# Substitutions in an antibody Fv against an Mth938-like domain-containing protein

Target, Mth938-like domain-containing protein: MVELPGPDAHFPGRAPIDAYGNGGFRFADMSHRGSLICLPVGIYAWEMAEGDPLTVDAFSRVLHAEGVEFLLVGTGRDLRPLPAPLKAAFRARGISSDSMGTGAAIRTYNIMLGESRPVAAALIAV

Starting Fv, with heavy (H:) and light (L:) chains each numbered sequentially: VH: QVQLVQSGAEVKKPGASVKVSCKGSGYTFKYSNIHWVRQAPGQRLEWIGEINPGFLSTYYNQKFKGRVTLTVDISASTAYMELSSLRSEDTAVYYCARFPYSSPEGPYIGVWGQGTLVTVSS VL: DVVMTQSPLSLPVTPGEPASISCRSSQSIVDSNGNTQLNWYLQKPGQSPQLLIYGVSNRFSGVPDRFSGSGSGTDFTLKISRVEAEDVGVYYCMQYGIFPATFGQGTKVEIK

Computed backbone of the complex, before any changes:
Amino acid sequence: MVELPGPDAHFPGRAPIDAYGNGGFRFADMSHRGSLICLPVGIYAWEMAEGDPLTVDAFSRVLHAEGVEFLLVGTGRDLRPLPAPLKAAFRARGISSDSMGTGAAIRTYNIMLGESRPVAAALIAV
Amino acid sequence: QVQLVQSGAEVKKPGASVKVSCKGSGYTFKYSNIHWVRQAPGQRLEWIGEINPGFLSTYYNQKFKGRVTLTVDISASTAYMELSSLRSEDTAVYYCARFPYSSPEGPYIGVWGQGTLVTVSS
Amino acid sequence: DVVMTQSPLSLPVTPGEPASISCRSSQSIVDSNGNTQLNWYLQKPGQSPQLLIYGVSNRFSGVPDRFSGSGSGTDFTLKISRVEAEDVGVYYCMQYGIFPATFGQGTKVEIK
């Protein structure tokens, strides 16, 4: 049996993020209200809101994922720097991480996805 | 091929609730939002809300928030709209629908259910 | 909420002649990706609405090429190059660029 997404897995595989706003995102045939984590294996709901602490535990799904070399963190309307402990946790897994506003993260993610790069995104809804 | 089939007409008294079902077929139900729209006699179409079946997330038109609840049963490929505290103004045909978006991915099929007449009268 | 205003509300037509329906939004309906989510639907008598045009100008699969959409900003137009008898019904514009989604009043197209 191949690995299956957990009970909250929402979209298998990868898709570009077509739009954002109104507290959510559109991708494929879906609109989702809330934040997202986008991994090579799937797109998942993420229980993060604008202003919530950027803790290691909040990113556990990324830290346990396979095939991620780059992580783009969309931190909301404004850039929030990633805390040093969090960046260190990603580095320990071979993941380069960068933060930016959610819109910029989406645009960069879509470009890297189209280049078939091993990229993930963690996107806080605005 | 793609179809949305709704439950039958309902007659309700003011203050009651109604639950309309919408069964999807011909596509992967979990991966496409279901929208709900109504049309009162002689009135324009009015968007009620939408539900993401896979993420279980909802958006509601503020005008209906507090009275409308959208749910799904994935195993039955069925969406539900429940409207409570009914008034005579809620008499309308209620539709479920899939809305197309501009998308770079393959073909997208926008389809509407056949509609469910809900009549609220004392 | 974004108000969508259609003109005319009633459009008697002669088969074979062109028809044009206007839809105006009370504000810009461009989404965060720069796309304009403006759709056109036809509701034939006794039927549910059916999609004609999505994203301002994209004809849905199976829709005859006599239907076309255009527009930008707040002004949008549906054109029927040569009206046929089966084109009668109520035409609606709808926007989904700005939450919540909203519809125009409808334009009733009928044969003279």

All structures and outcomes below come from computed predictions of the interface, not from measurements.

## Heavy-chain loops near target Phe11 and Asp29

Step 1 introduced H:G54A + H:G106Y. H:Gly54 in CDR-H2 had only grazed target His10, and H:Gly106 in CDR-H3 had no consistent partner. The variant ranked higher than the start and became the running best. H:Tyr106 lay against target Ala15 and Ala28, while H:Ala54 brushed Ala9, His10 and Met30. Added packing or stiffer loops may have helped, but neither substitution was tested alone.

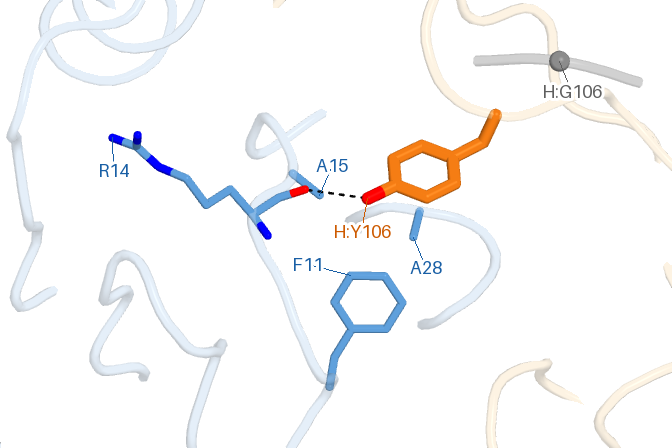
H:G106Y beside target Phe11, Arg14, Ala15 and Ala28, with the old residue gray, the new one orange and the target blue. Dashes in these pictures mark polar contacts in a single prediction; only those that persist from model to model count as bonds in the text.

In step 2, H:Y31I replaced a CDR-H1 tyrosine that rested on target Phe11, Pro12 and Met30. Predicted binding was far worse, and the tyrosine was kept. The complex could not be modelled reliably, so any reason is tentative, but isoleucine branches close to the backbone and may have fitted this loop poorly.

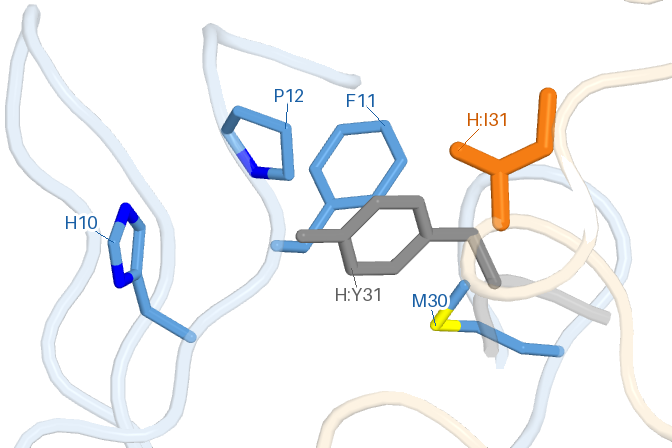
H:Y31I with target His10, Phe11, Pro12 and Met30.

Step 3, H:S32D, altered the neighbouring serine, which touched and hydrogen-bonded to target Asp29. It ranked far below the running best and was dropped. No dependable binding pose emerged. Exchanging a hydrogen-bond donor for a carboxylate probably set two negative charges against each other.

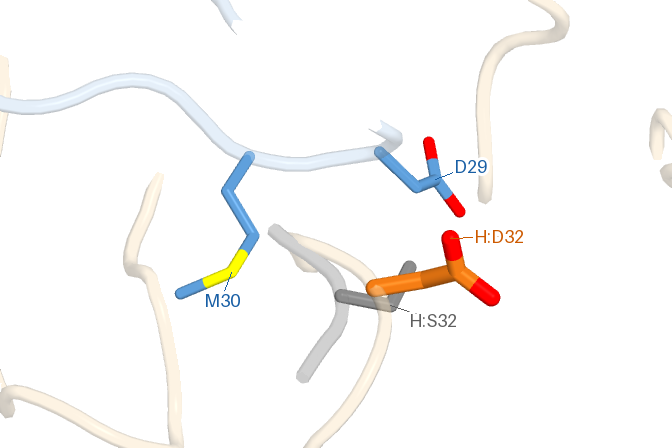
H:S32D overlaid on the earlier pose, beside target Asp29 and Met30.

## CDR-H3 and CDR-L3

Step 4 made H:F99L in CDR-H3, where the phenylalanine had only skimmed target Asp29. The substitution was predicted to strengthen binding greatly and was carried forward. H:Leu99 itself made no persistent target contact. Elsewhere, H:Phe55 gained target Leu36 and lost Ala9, H:Tyr101 reached Ala19, and H:Tyr59 hydrogen-bonded to the Asn22 backbone. The benefit therefore seemed indirect, perhaps because the smaller side chain let the loops settle differently.

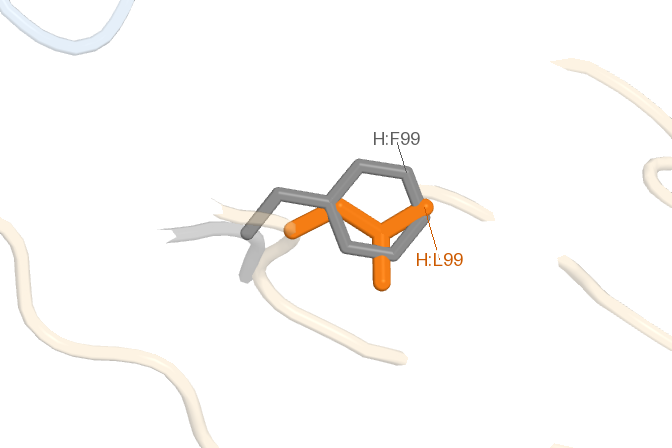
The H:F99L site, with no target residue close enough to be drawn.

Step 5 combined H:Y101W + L:G97S. H:Tyr101 had lain against target Ala19 and Arg26, whereas L:Gly97 in CDR-L3 had no regular contact. The pair ranked higher, giving a new running best. H:Trp101 hydrogen-bonded to target Asp18 and spread across Arg26, Phe27 and Met30, while L:Ser97 still lacked a partner. The broad indole ring and its NH donor offer a plausible explanation, although a contribution from the serine cannot be excluded.

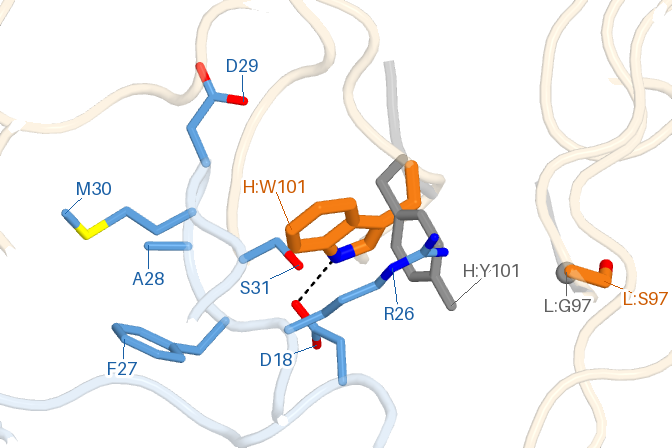
H:Y101W + L:G97S with target Asp18 and the stretch from Arg26 to Ser31.

In step 6, H:P100R + L:Y96S changed a proline in faint contact with target Asp29 and a tyrosine that met target Arg26 through packing and a backbone hydrogen bond. This design was predicted to bind far worse and was set aside. Its placement on the target was uncertain. Losing the proline's rigidity, losing the ring against Arg26, or both could have been responsible.

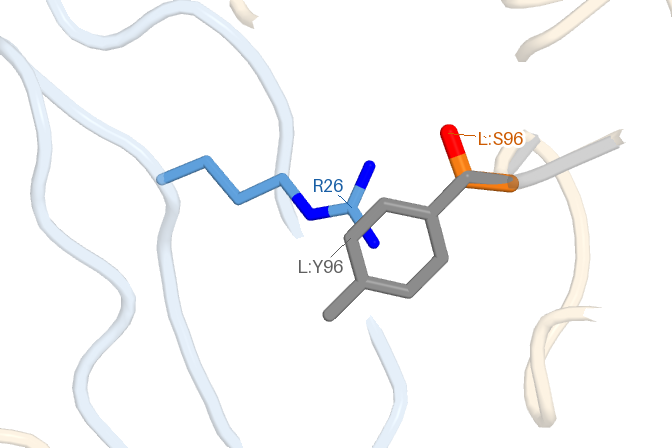
L:Y96S superimposed on the earlier pose, next to target Arg26.

## The loops around target Asp29, Met30 and Ser31

Step 7 tested H:N33D in CDR-H1. The asparagine had sat against target Met30 and Ser31, with a hydrogen bond to the Ser31 backbone and another from its own backbone to that of Asp29. The variant ranked far lower, so the asparagine stayed. No reliable complex was obtained. Aspartate has nearly the same shape, which suggests that the missing amide donor or the added charge near target Asp29 was at fault.

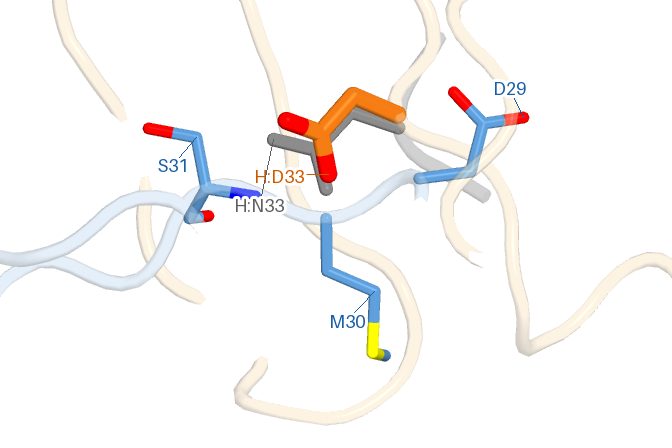
H:N33D overlaid on the earlier pose, with target Asp29, Met30 and Ser31.

Step 8 paired H:Y31H + L:S32R. H:Tyr31 had contacted target Phe11, Pro12 and Met30, and L:Ser32 in CDR-L1 had nestled against target Tyr20, hydrogen-bonding to its backbone. Together they were predicted to weaken binding sharply, and neither substitution was retained. The model did not settle on a pose. Arginine may have been too large for the serine's site, but its effect could not be separated from that of the histidine.

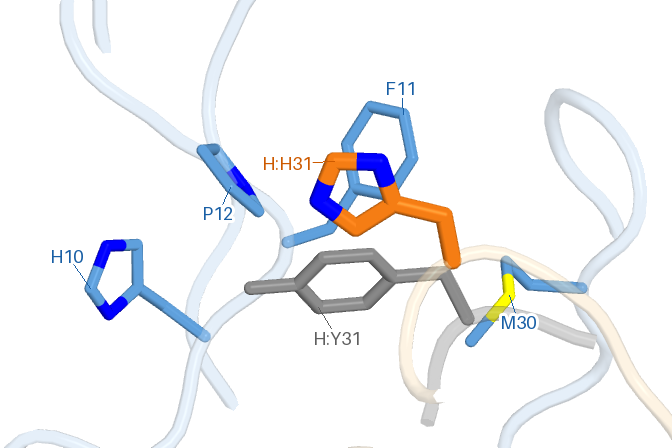
H:Y31H beside target His10, Phe11, Pro12 and Met30.

Step 9, H:P100Y, changed only the CDR-H3 proline that grazed target Asp29. It ranked far below the running best and was rejected. No trustworthy pose was available for inspection. Since the proline touched so little, it probably mattered by shaping the loop or by fitting where larger residues could not, consistent with step 6.

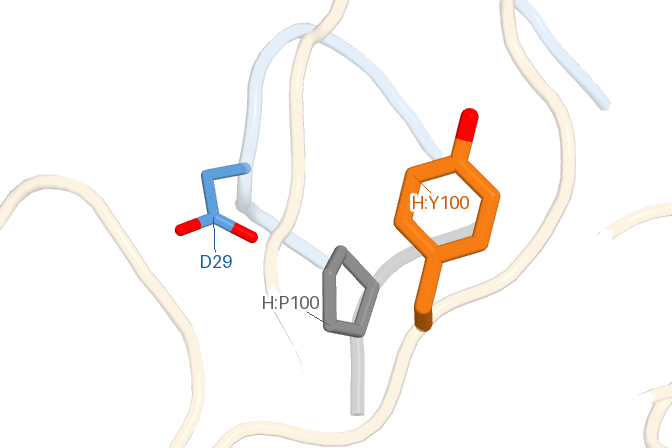
H:P100Y placed on the earlier pose, near target Asp29.

In step 10, H:F55Y added a hydroxyl to a CDR-H2 ring surrounded by target His10, Phe27, Met30, His32, Leu36, Ile43, Tyr44 and Ala45. Predicted binding weakened greatly, and the phenylalanine remained. The variant could not be placed with confidence. This largely hydrophobic pocket probably offered the hydroxyl too little room or no hydrogen-bond partner.

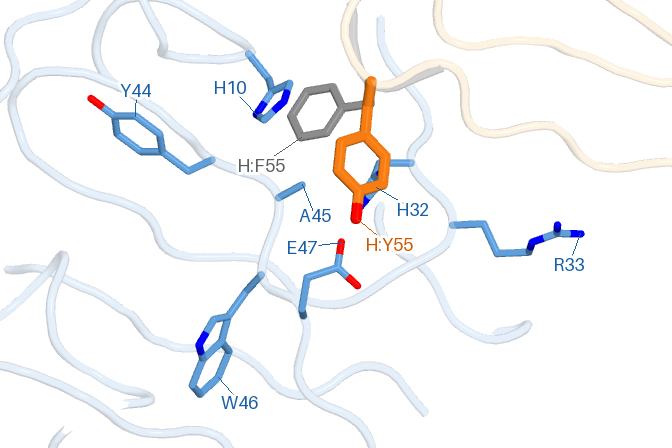
H:F55Y overlaid on the earlier pose, among target His10, His32, Arg33 and Tyr44 to Glu47.

Step 11 applied H:Y31L to the tyrosine lying on target Phe11, Pro12 and Met30. The variant ranked about level with the running best, which was left unchanged. H:Leu31 kept only the Met30 contact, and H:Trp101 lost its own contact with that residue. An aromatic ring thus appeared dispensable here, and the result with isoleucine more likely reflected side-chain shape than the loss of the ring.

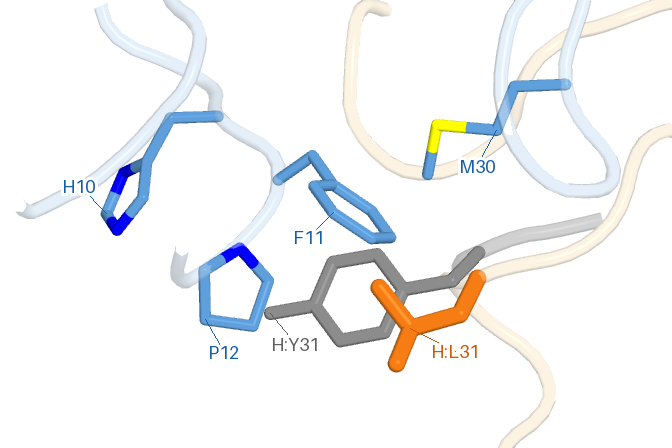
H:Y31L with target His10, Phe11, Pro12 and Met30.

Step 12 introduced H:W101L + L:D31F. The tryptophan had hydrogen-bonded to target Asp18 and covered Arg26, Phe27 and Met30, while L:Asp31 in CDR-L1 had touched target Ala19. The pair was predicted to bind far worse and was discarded. L:Phe31 still met Ala19, but H:Leu101 only brushed the target and lacked the Asp18 bond. H:Tyr108 gained contacts with target Ala28, while H:Ala54 came away from His10. Loss of the indole was a likely cause, though it was not tested separately.

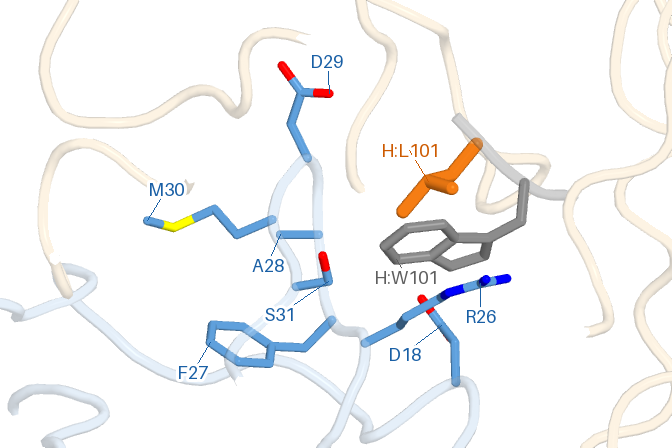
H:W101L beside target Asp18 and the stretch from Arg26 to Ser31.

## CDR-H2 and the other heavy-chain loops

Step 13, H:E50A, shortened a CDR-H2 glutamate in marginal contact with target Ser31. The design ranked far lower and was not pursued. It gave no dependable pose, and the glutamate's slight contact did not explain so large an effect. A role in supporting the binder's own loops is possible.

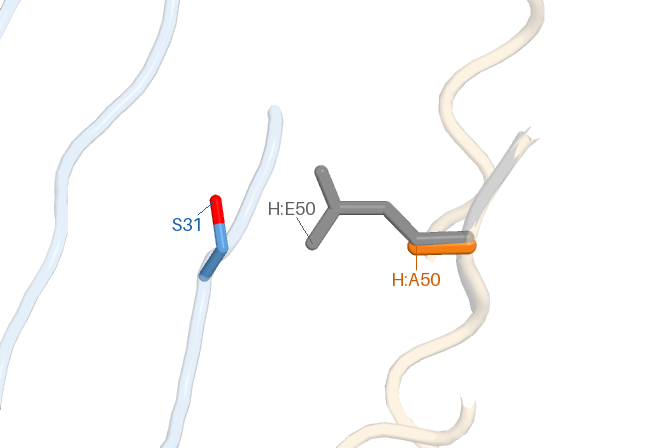
H:E50A superimposed on the earlier pose, near target Ser31.

In step 14, H:Y31K + H:P100K replaced the tyrosine on target Phe11, Pro12 and Met30 and the proline beside target Asp29. Binding was predicted to be much weaker, so the running best stood. The bound arrangement was unresolved. The result matched the other replacements of H:Pro100, although a lysine facing the nonpolar patch at H:31 may also have been costly.

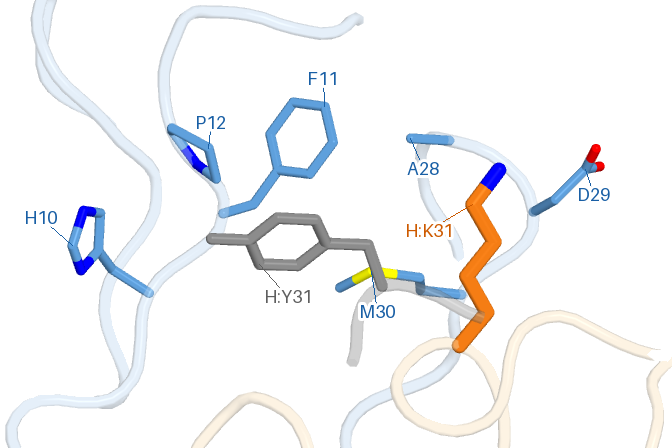
H:Y31K with target His10 to Pro12 and Ala28 to Met30.

Step 15 made H:A54L at the CDR-H2 alanine, which by then rested on target His10. The variant ranked higher and became the running best. H:Leu54 reached target Phe11 and Met30 as well as His10, and nearby H:Leu56 gained Leu4 and Pro5. H:Tyr31 and H:Phe55 gave up Met30, and the latter also lost Phe27. The longer nonpolar side chain probably filled space that alanine had left open.

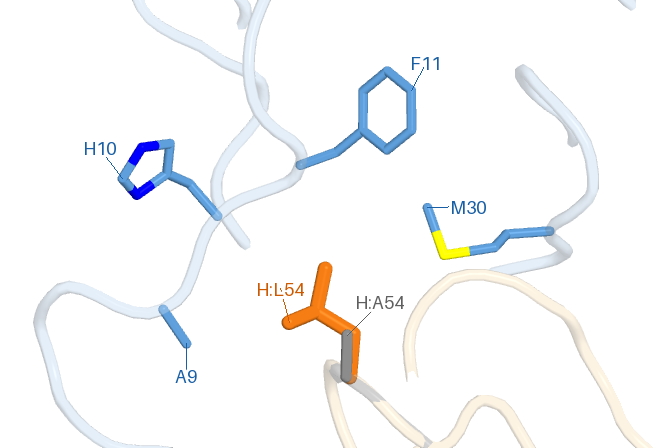
H:A54L among target Ala9, His10, Phe11 and Met30.

## The interface as a whole

The best design overall was that of step 15, which ranked far higher than the start and differed from it by H:G54L + H:F99L + H:Y101W + H:G106Y + L:G97S.

Its sequence: VH: QVQLVQSGAEVKKPGASVKVSCKGSGYTFKYSNIHWVRQAPGQRLEWIGEINPLFLSTYYNQKFKGRVTLTVDISASTAYMELSSLRSEDTAVYYCARLPWSSPEYPYIGVWGQGTLVTVSS VL: DVVMTQSPLSLPVTPGEPASISCRSSQSIVDSNGNTQLNWYLQKPGQSPQLLIYGVSNRFSGVPDRFSGSGSGTDFTLKISRVEAEDVGVYYCMQYSIFPATFGQGTKVEIK

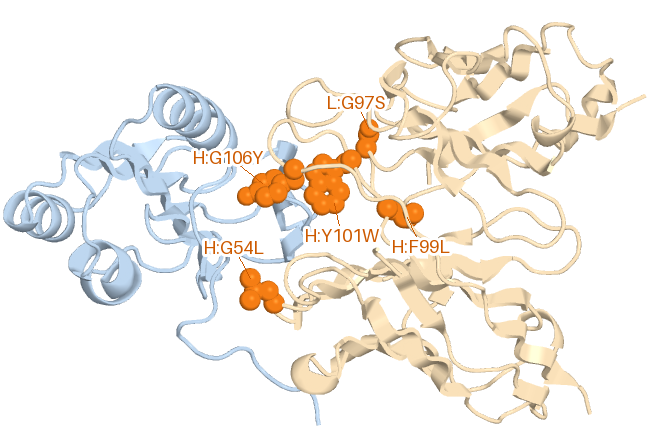
The final complex, with the target pale blue, the binder pale orange and the side chains that differ from the start as orange spheres.

The predictions favored precise polar partners for the target's Asp29 to Ser31 segment. In the final model, H:Ser32 hydrogen-bonded to Asp29, H:Arg98 formed a salt bridge with it, and H:Asn33 and H:Asn52 bonded to the Ser31 backbone. The light chain added L:Ser32 on target Tyr20 and L:Tyr96 on target Arg26.

Around these, the predictions favored nonpolar bulk: phenylalanine at H:55 against target His10, His32, Tyr44 and Ala45, and leucine at H:54 against Phe11 and Met30. Higher-ranking designs also had large aromatics at H:101, over target Arg26 and Met30, and at H:106, against Phe11 and Ala28, although each arrived with a second substitution. Position H:31 accepted tyrosine or leucine. Residues with little direct contact mattered too, with leucine preferred at H:99, proline at H:100 and glutamate at H:50.

The predictions disfavored aspartate at H:32 or H:33, a hydroxyl on the H:55 ring, isoleucine at H:31, and the replacement of H:Pro100 by a larger residue or H:Glu50 by alanine.